The target, a bacterial tetratricopeptide repeat protein: MLLDSERYEAVIAYGKEAINQLDDNKIEAGFSIAEQGWEAFPDSGAKWNQAYNYAKTFFLRALKYNNLPIAKQWLDRMVENNNTLHLFESEIEHMQAKYEFETGNKEEAFQLWKNLVKQKGVGYRYFEYDDPKYKEFYNTRK

The starting design, a 79-residue minibinder: SKLRKEVLELLIYADKLLNDVLNMPGQAEAPFALQKKYNEIQYKLKQAEEGELEEIKKEVIELIKEAEEVIKEYKKSQQ

The predicted pose of the binder on its target:
């Protein structure tokens, strides 16, 4: 379901402020504000189309900072949302592979990317457009 | 269908550009504005019939142009 424009604008007001704090190197404050935006989704973020990319924003930022516990929290939200809505099936597998790679679970990451490549659909494009280290790892190991 | 696959590939490229914008410091407004449009297009595409795909394709192309302009302006400001 799409959240109405007024309530979604309230959510992204928190998201914008969170990004401003993160860009100002106020990492703890930034993620705390991001949580307030997540809690502003009515009922559960799992049911709203806009919630996946909101969570992905902070998942990618947490990975950038090598904060794996926070990254896992946001990834779990993305996974729950996709399990409800099924809008991001190929992308979610790529994002899970990235997380596993960054935690050192290289075999798990490889299997996830192997599945993505085997699908031969558009999901392979997420792998292609990301940091070349992921593609290099995959190609070296296969 | 061939058209549906083409629209999906364009949408994935649009998403790549949105991530590039998100990684540009000081750009908190642009990434969320673009993300809003992306979410609306993704929702339409999930429900789309074959006859609706050409209009959705145009929407994705416009999103791509908008994202590319944001990136271009940011790079120009770094000179």
């Amino acid at each position: 379901m799409l959240l109405d424009s007024e309530r979604y604008e309230a959510v992204i007001a928190y998201g914008k402020e969170a990004i401003n704090q993160l860009d100002d190197n106020k990492i703890e404050a930034g993620f705390s504000i991001a949580e307030q935006g997540w809690e502003a989704f009515p009922d559960s973020g799992a049911k709203w189309n806009q919630a996946y990319n909101y969570a992905k924003t902070f998942f990618l930022r947490a990975l950038k900072y090598n904060n794996l516990p926070i990254a896992k929290q946001w990834l779990d939200r993305m996974v729950e949302n996709n399990n409800t809505l099924h809008l991001f099936e190929s992308e979610i597998e790529h994002m899970q592979a990235k997380y596993e790679f960054e935690t050192g679970n290289k075999e798990e990451a490889f299997q996830l990317w192997k599945n993505l490549v085997k699908q031969k659909g558009v999901g392979y494009r997420y792998f292609e457009y990301d940091d070349p280290k992921y593609k290099e790892f995959y190609n070296t190991r296969k | 269908s061939k058209l549906r696959k083409e629209v999906l590939e364009l949408l994935i490229y649009a998403d790549k550009l949105l991530n590039d914008v998100l990684n540009m410091p000081g750009q908190a407004e642009a990434p969320f504005a673009l993300q809003k449009k992306y979410n609306e297009i993704q929702y339409k595409l999930k429900q789309a019939e074959e006859g609706e795909l050409e209009e959705i394709k145009k929407e994705v192309i416009e999103l791509i142009k908008e994202a590319e302009e944001v990136i271009k302006e940011y790079k120009k400001s770094q000179q």

The site is mostly helical. Binder helix 1 lies along target V122, R125, Y126 and Y129, passes K56 and E91, and reaches T57 and R61. The following loop meets target D23. Binder helix 2 runs from target I12, G15, K16 and I19, past Q50 and N53, to L2, L87 and F88.

All structures and changes in binding here come from prediction, with nothing measured. Each trial is compared with the reference, the best design so far.

## Trial 1: K16W and Y43S

The pair K16W and Y43S is computed to be strongly unfavorable. In the reference, binder K16 on helix 1 rests against target Y129, and binder Y43 on helix 2 against target L2 and N49. The variant cannot be placed reliably, so its contacts are unknown. Added bulk at 16 or lost aromatic surface at 43 could each be responsible.

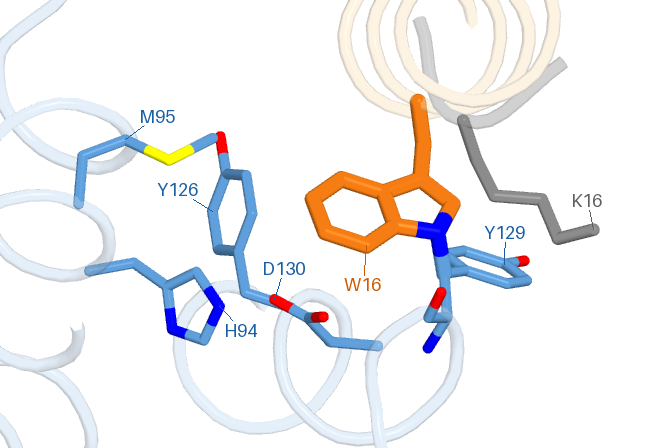
K16W, with the old side chain in gray, the new one in orange, and target residues including Y126, Y129 and D130 in blue. Dashes in these pictures mark polar contacts in a single prediction; the text counts only contacts that most of the models share.

## Trial 2: N39E

N39E is computed to be unfavorable by a wide margin. Binder N39, on helix 2, sits against target Q50 and hydrogen bonds to N53; with glutamate, no dependable binding mode emerges. Glutamate is longer, charged and unable to donate a side-chain hydrogen bond, which probably makes it a poor match for this patch of neutral amides.

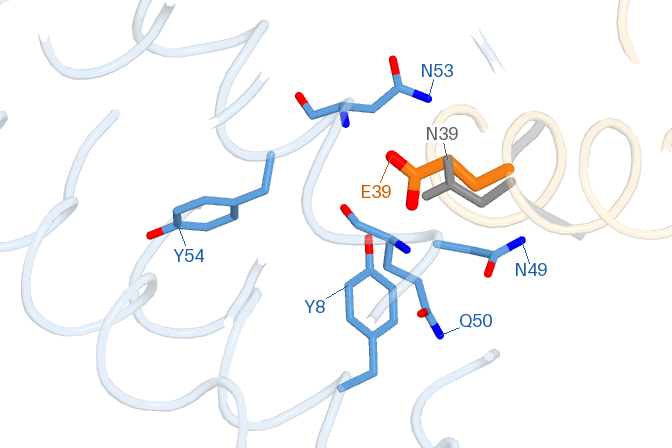
N39E, overlaid on the reference pose, with target Y8, N49, Q50, N53 and Y54.

## Trial 3: D15T

On helix 1, D15T is computed to be strongly favorable. Binder D15 forms a salt bridge with target K56 but also lies near the negative charge of E91. Threonine only grazes these residues. Elsewhere, binder N19 gains contact with target L60, and binder F32 with target Y54. Relief of charge repulsion plausibly outweighs the lost salt bridge. D15T is carried into the new reference.

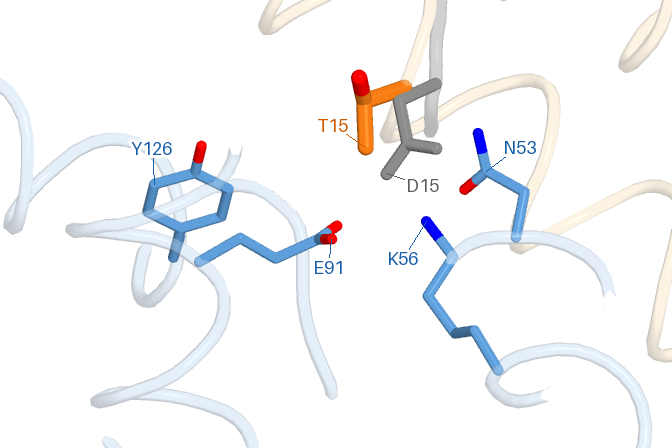
D15T with target N53, K56, E91 and Y126.

## Trial 4: E9D and Y43M

Together, E9D and Y43M are computed to be highly unfavorable. At binder position 9, the shorter aspartate keeps the salt bridge to target R125 but loses contact with V122. Methionine at 43 retains target L2 and adds M1. Binder I12 also loses target V122, and binder K36 loses target Y8. Thinner packing along both helices may explain the result, though neither mutation is isolated.

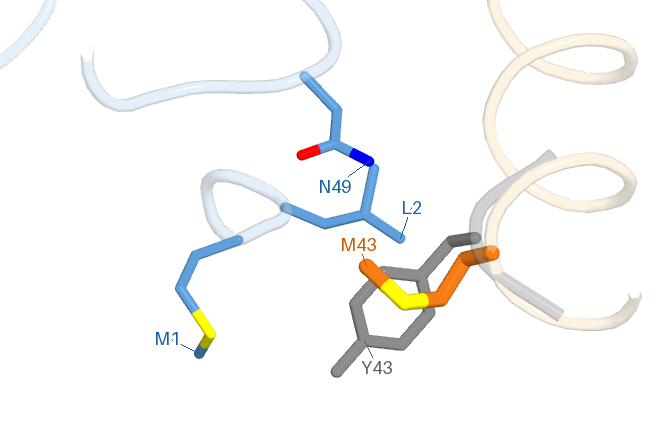
Y43M with target M1, L2 and N49.

## Trial 5: L22Y and F32Q

Combining L22Y with F32Q is computed to be strongly unfavorable. Binder L22, late in helix 1, touches target T57 and makes a backbone hydrogen bond to R61. Binder F32, on helix 2, nestles among target I12, G15, K16, I19 and Y54. The variant's placement is too uncertain to interpret. Glutamine may cover that largely nonpolar patch poorly, and tyrosine may crowd position 22, but the effects cannot be separated.

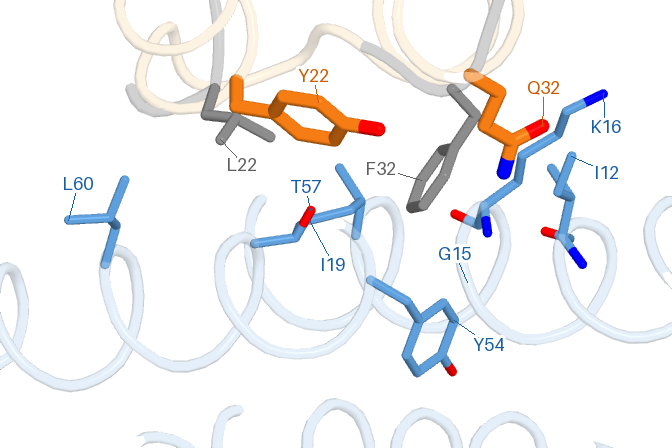
F32Q and L22Y, overlaid on the reference pose, with target residues including I12, I19, T57 and L60.

## Trial 6: Q27I and K36M

The double mutation Q27I and K36M is computed to be unfavorable. Binder Q27, in the loop, only brushes target I19 and D23, and isoleucine finds no lasting partner. On helix 2, methionine at 36 stays against target Y8 but gives up lysine's hydrogen bond to target S5 and salt bridge with target E9. Binder P25 gains contact with target D23. The cost could come from the altered contacts at 36 or from an unpartnered hydrophobic side chain in the loop.

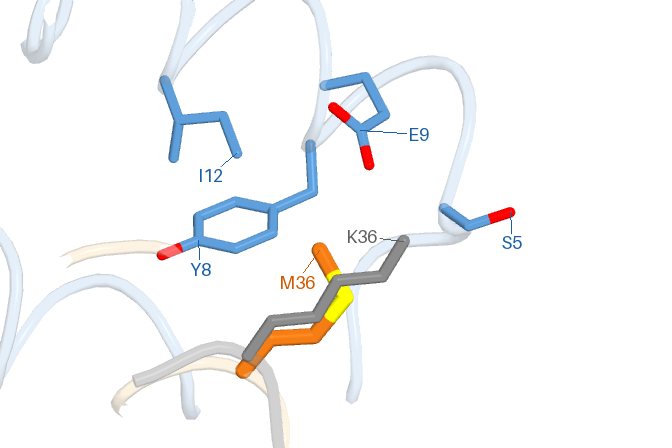
K36M with target S5, Y8, E9 and I12.

## Trial 7: E29P

Early in helix 2, E29P is computed to be very unfavorable. Binder E29 lies against target K16 and forms a salt bridge with it. Proline keeps the packing without the charge, and binder I12 loses contact with target V122. So large a penalty more likely reflects the backbone than the salt bridge, since proline is rigid, lacks an amide hydrogen and may distort the start of the helix.

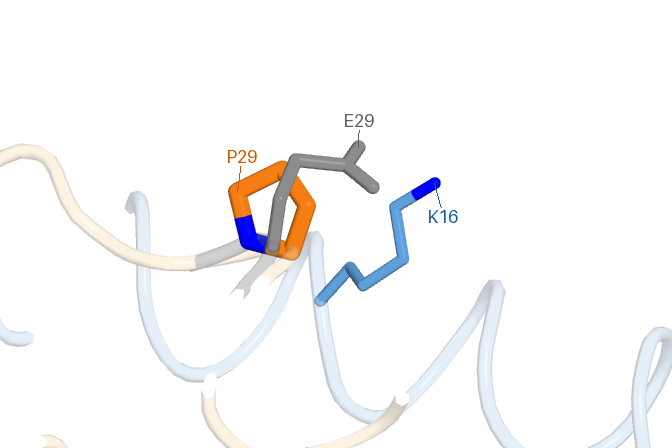
E29P with target K16.

## Trial 8: P31F and K46E

P31F and K46E, both on helix 2, are computed to be favorable as a pair. Binder P31 has no consistent partner, whereas phenylalanine reaches target T57. Glutamate at 46 keeps lysine's contact with target L87 and adds a hydrogen bond to N49.

Elsewhere, binder L8, E9 and L22 gain packing against target V122, R125 and L60, respectively. Binder N19 loses target L60, binder F32 loses target Y54, and binder Q42 loses its hydrogen bond to the backbone of target L87. The benefit could come from the ring, the new hydrogen bond or the removal of a helical proline. Both mutations join D15T in the reference.

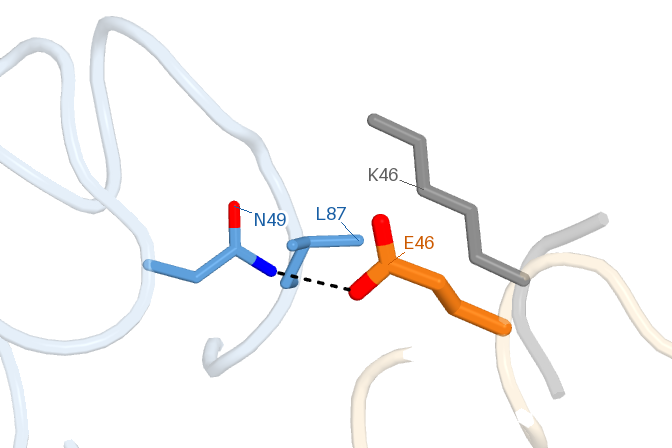
K46E with target N49 and L87.

## Trial 9: F32K

F32K is computed to be strongly unfavorable. In the reference, the binder's phenyl ring covers target I12, G15, K16 and I19; the lysine variant has no trustworthy docked position. Target G15 has no side chain and probably leaves a hollow suited to a flat ring. Lysine would fill it poorly and put a positive charge beside target K16.

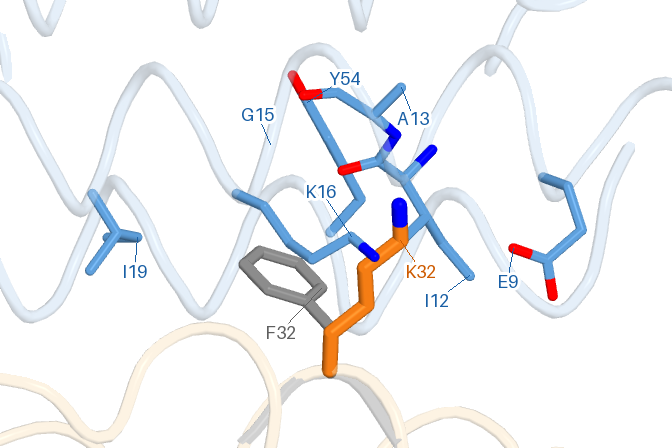
F32K, overlaid on the reference pose, with target residues including I12, G15, K16 and I19.

## Trial 10: K5H

Near the start of helix 1, K5H is computed to be neutral. Binder K5 leans on target V122, which histidine scarcely reaches. Binder L8 also loses that valine, and binder Q42 loses the hydrogen bond it makes to target N53 in the current reference. This edge of the interface appears tolerant, and the reference is unchanged.

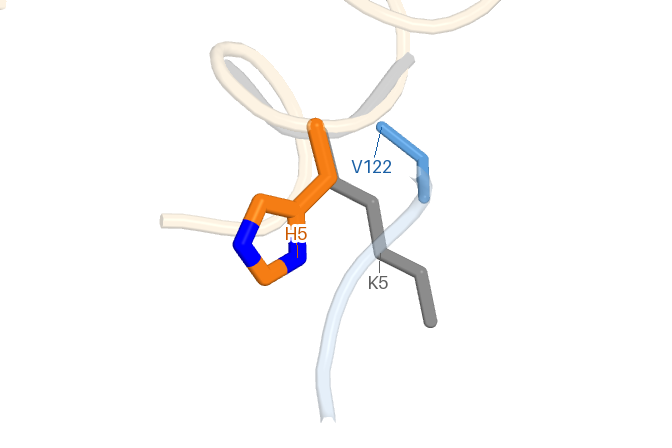
K5H with target V122.

## Trial 11: E29Y

E29Y is computed to make no appreciable difference. Tyrosine still lies against target K16 but cannot form the salt bridge. Binder K36 loses contact with target I12, and binder Q42 its bond to target N53. The charge at 29 therefore seems dispensable, which supports a backbone explanation for E29P.

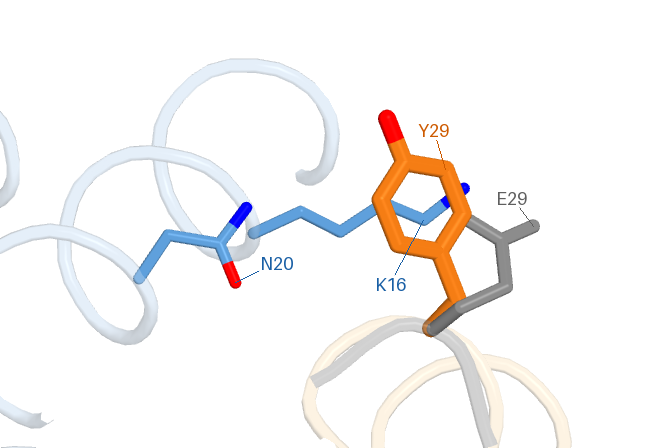
E29Y with target K16 and N20.

## Trial 12: E9Y and N23D

The helix 1 mutations E9Y and N23D are computed to be neutral overall. Tyrosine at 9 keeps the packing against target V122 and R125 but forfeits the salt bridge to R125. Aspartate at 23 forms a salt bridge with target K64, which asparagine only skims. Binder Q42 again loses its bond to target N53. The exchanged salt bridges may offset each other, or neither may matter much.

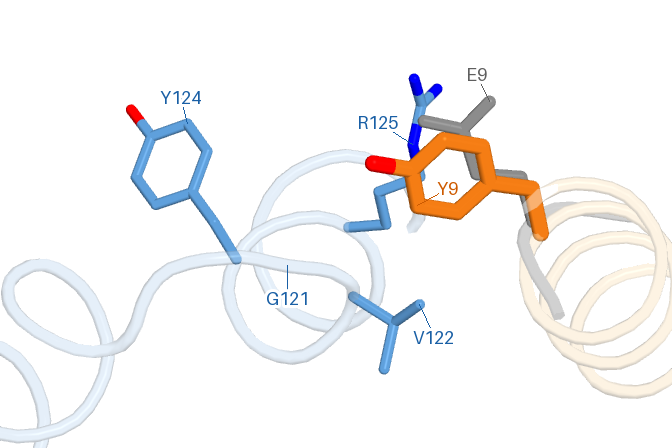
E9Y with target G121, V122, Y124 and R125.

## Trial 13: I12M and L22E

With I12M and L22E, computed binding is essentially unchanged. Methionine at 12 keeps target R125, Y126 and Y129 but loses V122, and binder L8 and E9 also lose their packing in that patch. Glutamate at 22 retains target T57 and the backbone bond to R61, trading contact with L60 for packing and a salt bridge with R61. Binder N23 gains a hydrogen bond to target K64. Gains at one end of helix 1 may balance losses at the other.

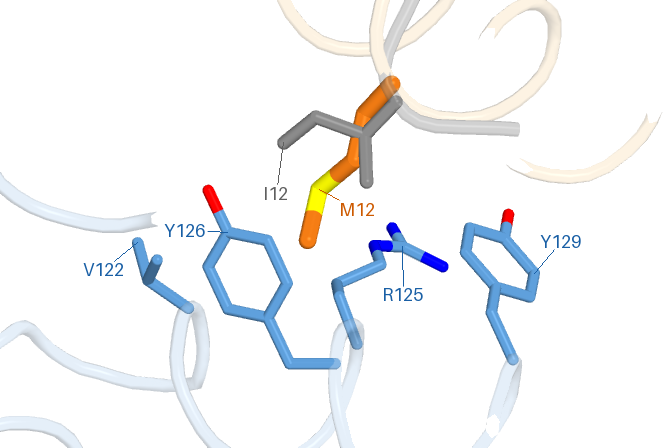
I12M with target V122, R125, Y126 and Y129.

## Trial 14: I12L

I12L is computed to be neither favorable nor unfavorable. Leucine keeps isoleucine's contacts with target R125, Y126 and Y129 but not V122. Binder L8 also parts from target V122, and binder L22 from target L60. Aliphatic cover for the tyrosines and the arginine stem seems to be sufficient here.

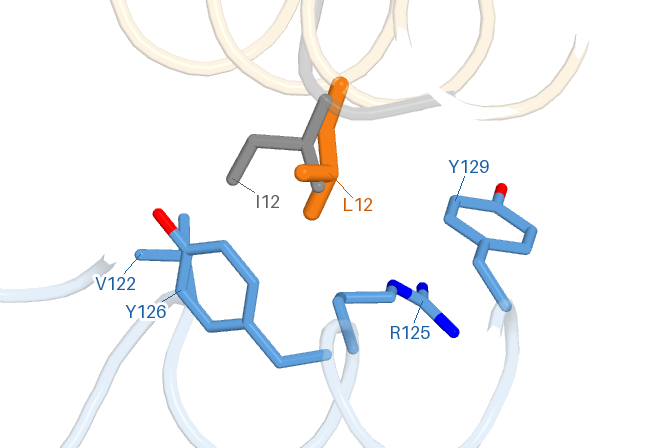
I12L with target V122, R125, Y126 and Y129.

## Trial 15: M24Y

In the binder's loop, M24Y is computed to be neutral. Methionine makes only glancing contact with target D23, and tyrosine is similarly remote from D23 and R61. Binder L22 gains packing against target R61 and binder N23 a backbone hydrogen bond to target K64, while binder Q42 loses its bond to target N53. Position 24 is probably too peripheral for a ring to help.

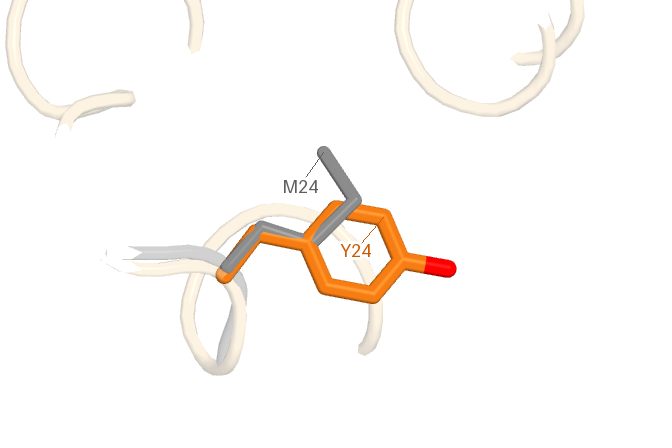
M24Y, with no target residue near enough to be shown.

## Trial 16: Y13H and Y38H

Y13H together with Y38H is computed to have little effect. Binder Y13, on helix 1, rests on target Y129, which histidine hardly meets. On helix 2, binder Y38 lightly brushes target N53 and Y126, and histidine brushes only N53. Binder E9 loses packing against target R125, and binder Q42 its bond to target N53. Neither binder tyrosine appears essential.

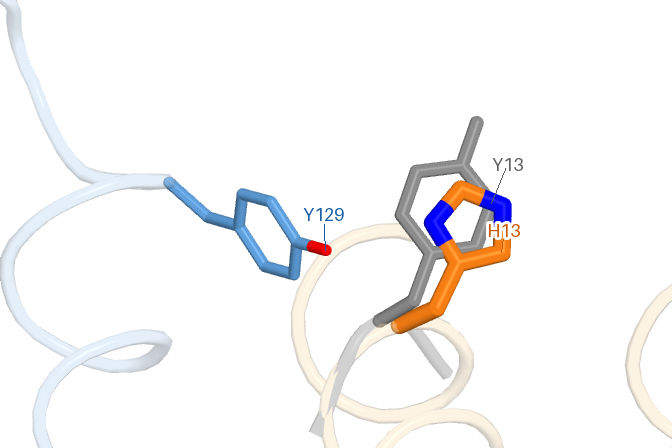
Y13H with target Y129.

## Trial 17: I12V and E29Q

The combination of I12V and E29Q is computed to be neutral. Valine, though smaller, preserves isoleucine's contacts with target V122, R125, Y126 and Y129. Glutamine stays against target K16, with a hydrogen bond replacing the salt bridge. Binder E9 loses packing against target R125, and binder Q42 its bond to target N53. These conservative mutations seem to preserve what matters at each position.

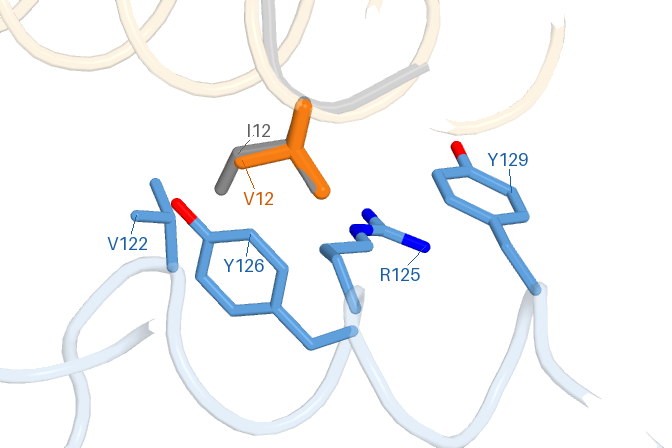
I12V with target V122, R125, Y126 and Y129.

## Trial 18: K36H

K36H is computed to leave binding about the same. Histidine keeps lysine's packing against target Y8 and I12 but loses the hydrogen bond to target S5 and the salt bridge with target E9. Binder N39 gains a hydrogen bond to target Y8, and binder Q42 loses its bond to target N53. K36M removes the same polar contacts at 36, so their loss alone may not explain trial 6.

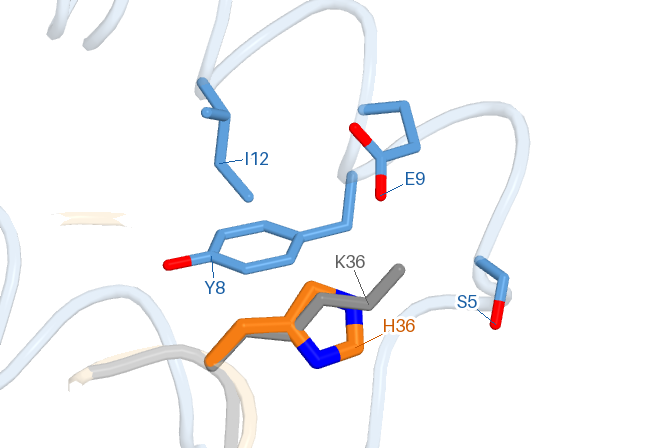
K36H with target S5, Y8, E9 and I12.

## The resulting design

The best design is the reference from trial 8, carrying D15T, P31F and K46E. Together these mutations are computed to be strongly favorable relative to the start, and the interface is predicted with confidence.

Its sequence: SKLRKEVLELLIYATKLLNDVLNMPGQAEAFFALQKKYNEIQYKLEQAEEGELEEIKKEVIELIKEAEEVIKEYKKSQQ

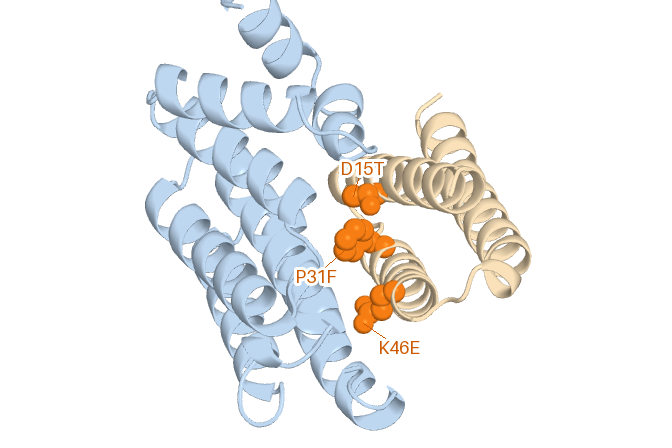
The whole final complex, with the target in pale blue, the binder in pale orange and the side chains that differ from the start as orange spheres.

## What this target wants

On binder helix 2, the predictions favor phenylalanine at 32 over target I12, G15, K16 and I19, and a short neutral amide at 39 beside target Q50 and N53. Phenylalanine at 31 against target T57 and glutamate at 46 beside target N49 are favored together, with their separate shares unknown.

On helix 1, they favor small, uncharged threonine over aspartate at 15, near target K56 and E91. Position 12 suits an aliphatic side chain against target R125, Y126 and Y129: isoleucine and leucine serve equally, as do methionine and valine within paired mutations. Binder positions 5, 13, 24 and 38 tolerate the replacements tried, and the salt bridges at 29 and 36 appear optional when packing is retained.

The predictions argue against lysine at 32, glutamate at 39, proline at 29 and aspartate at 15. Replacing binder Y43, which lies against target M1, L2 and N49, also calls for caution, although both strongly unfavorable trials at that position include a second mutation.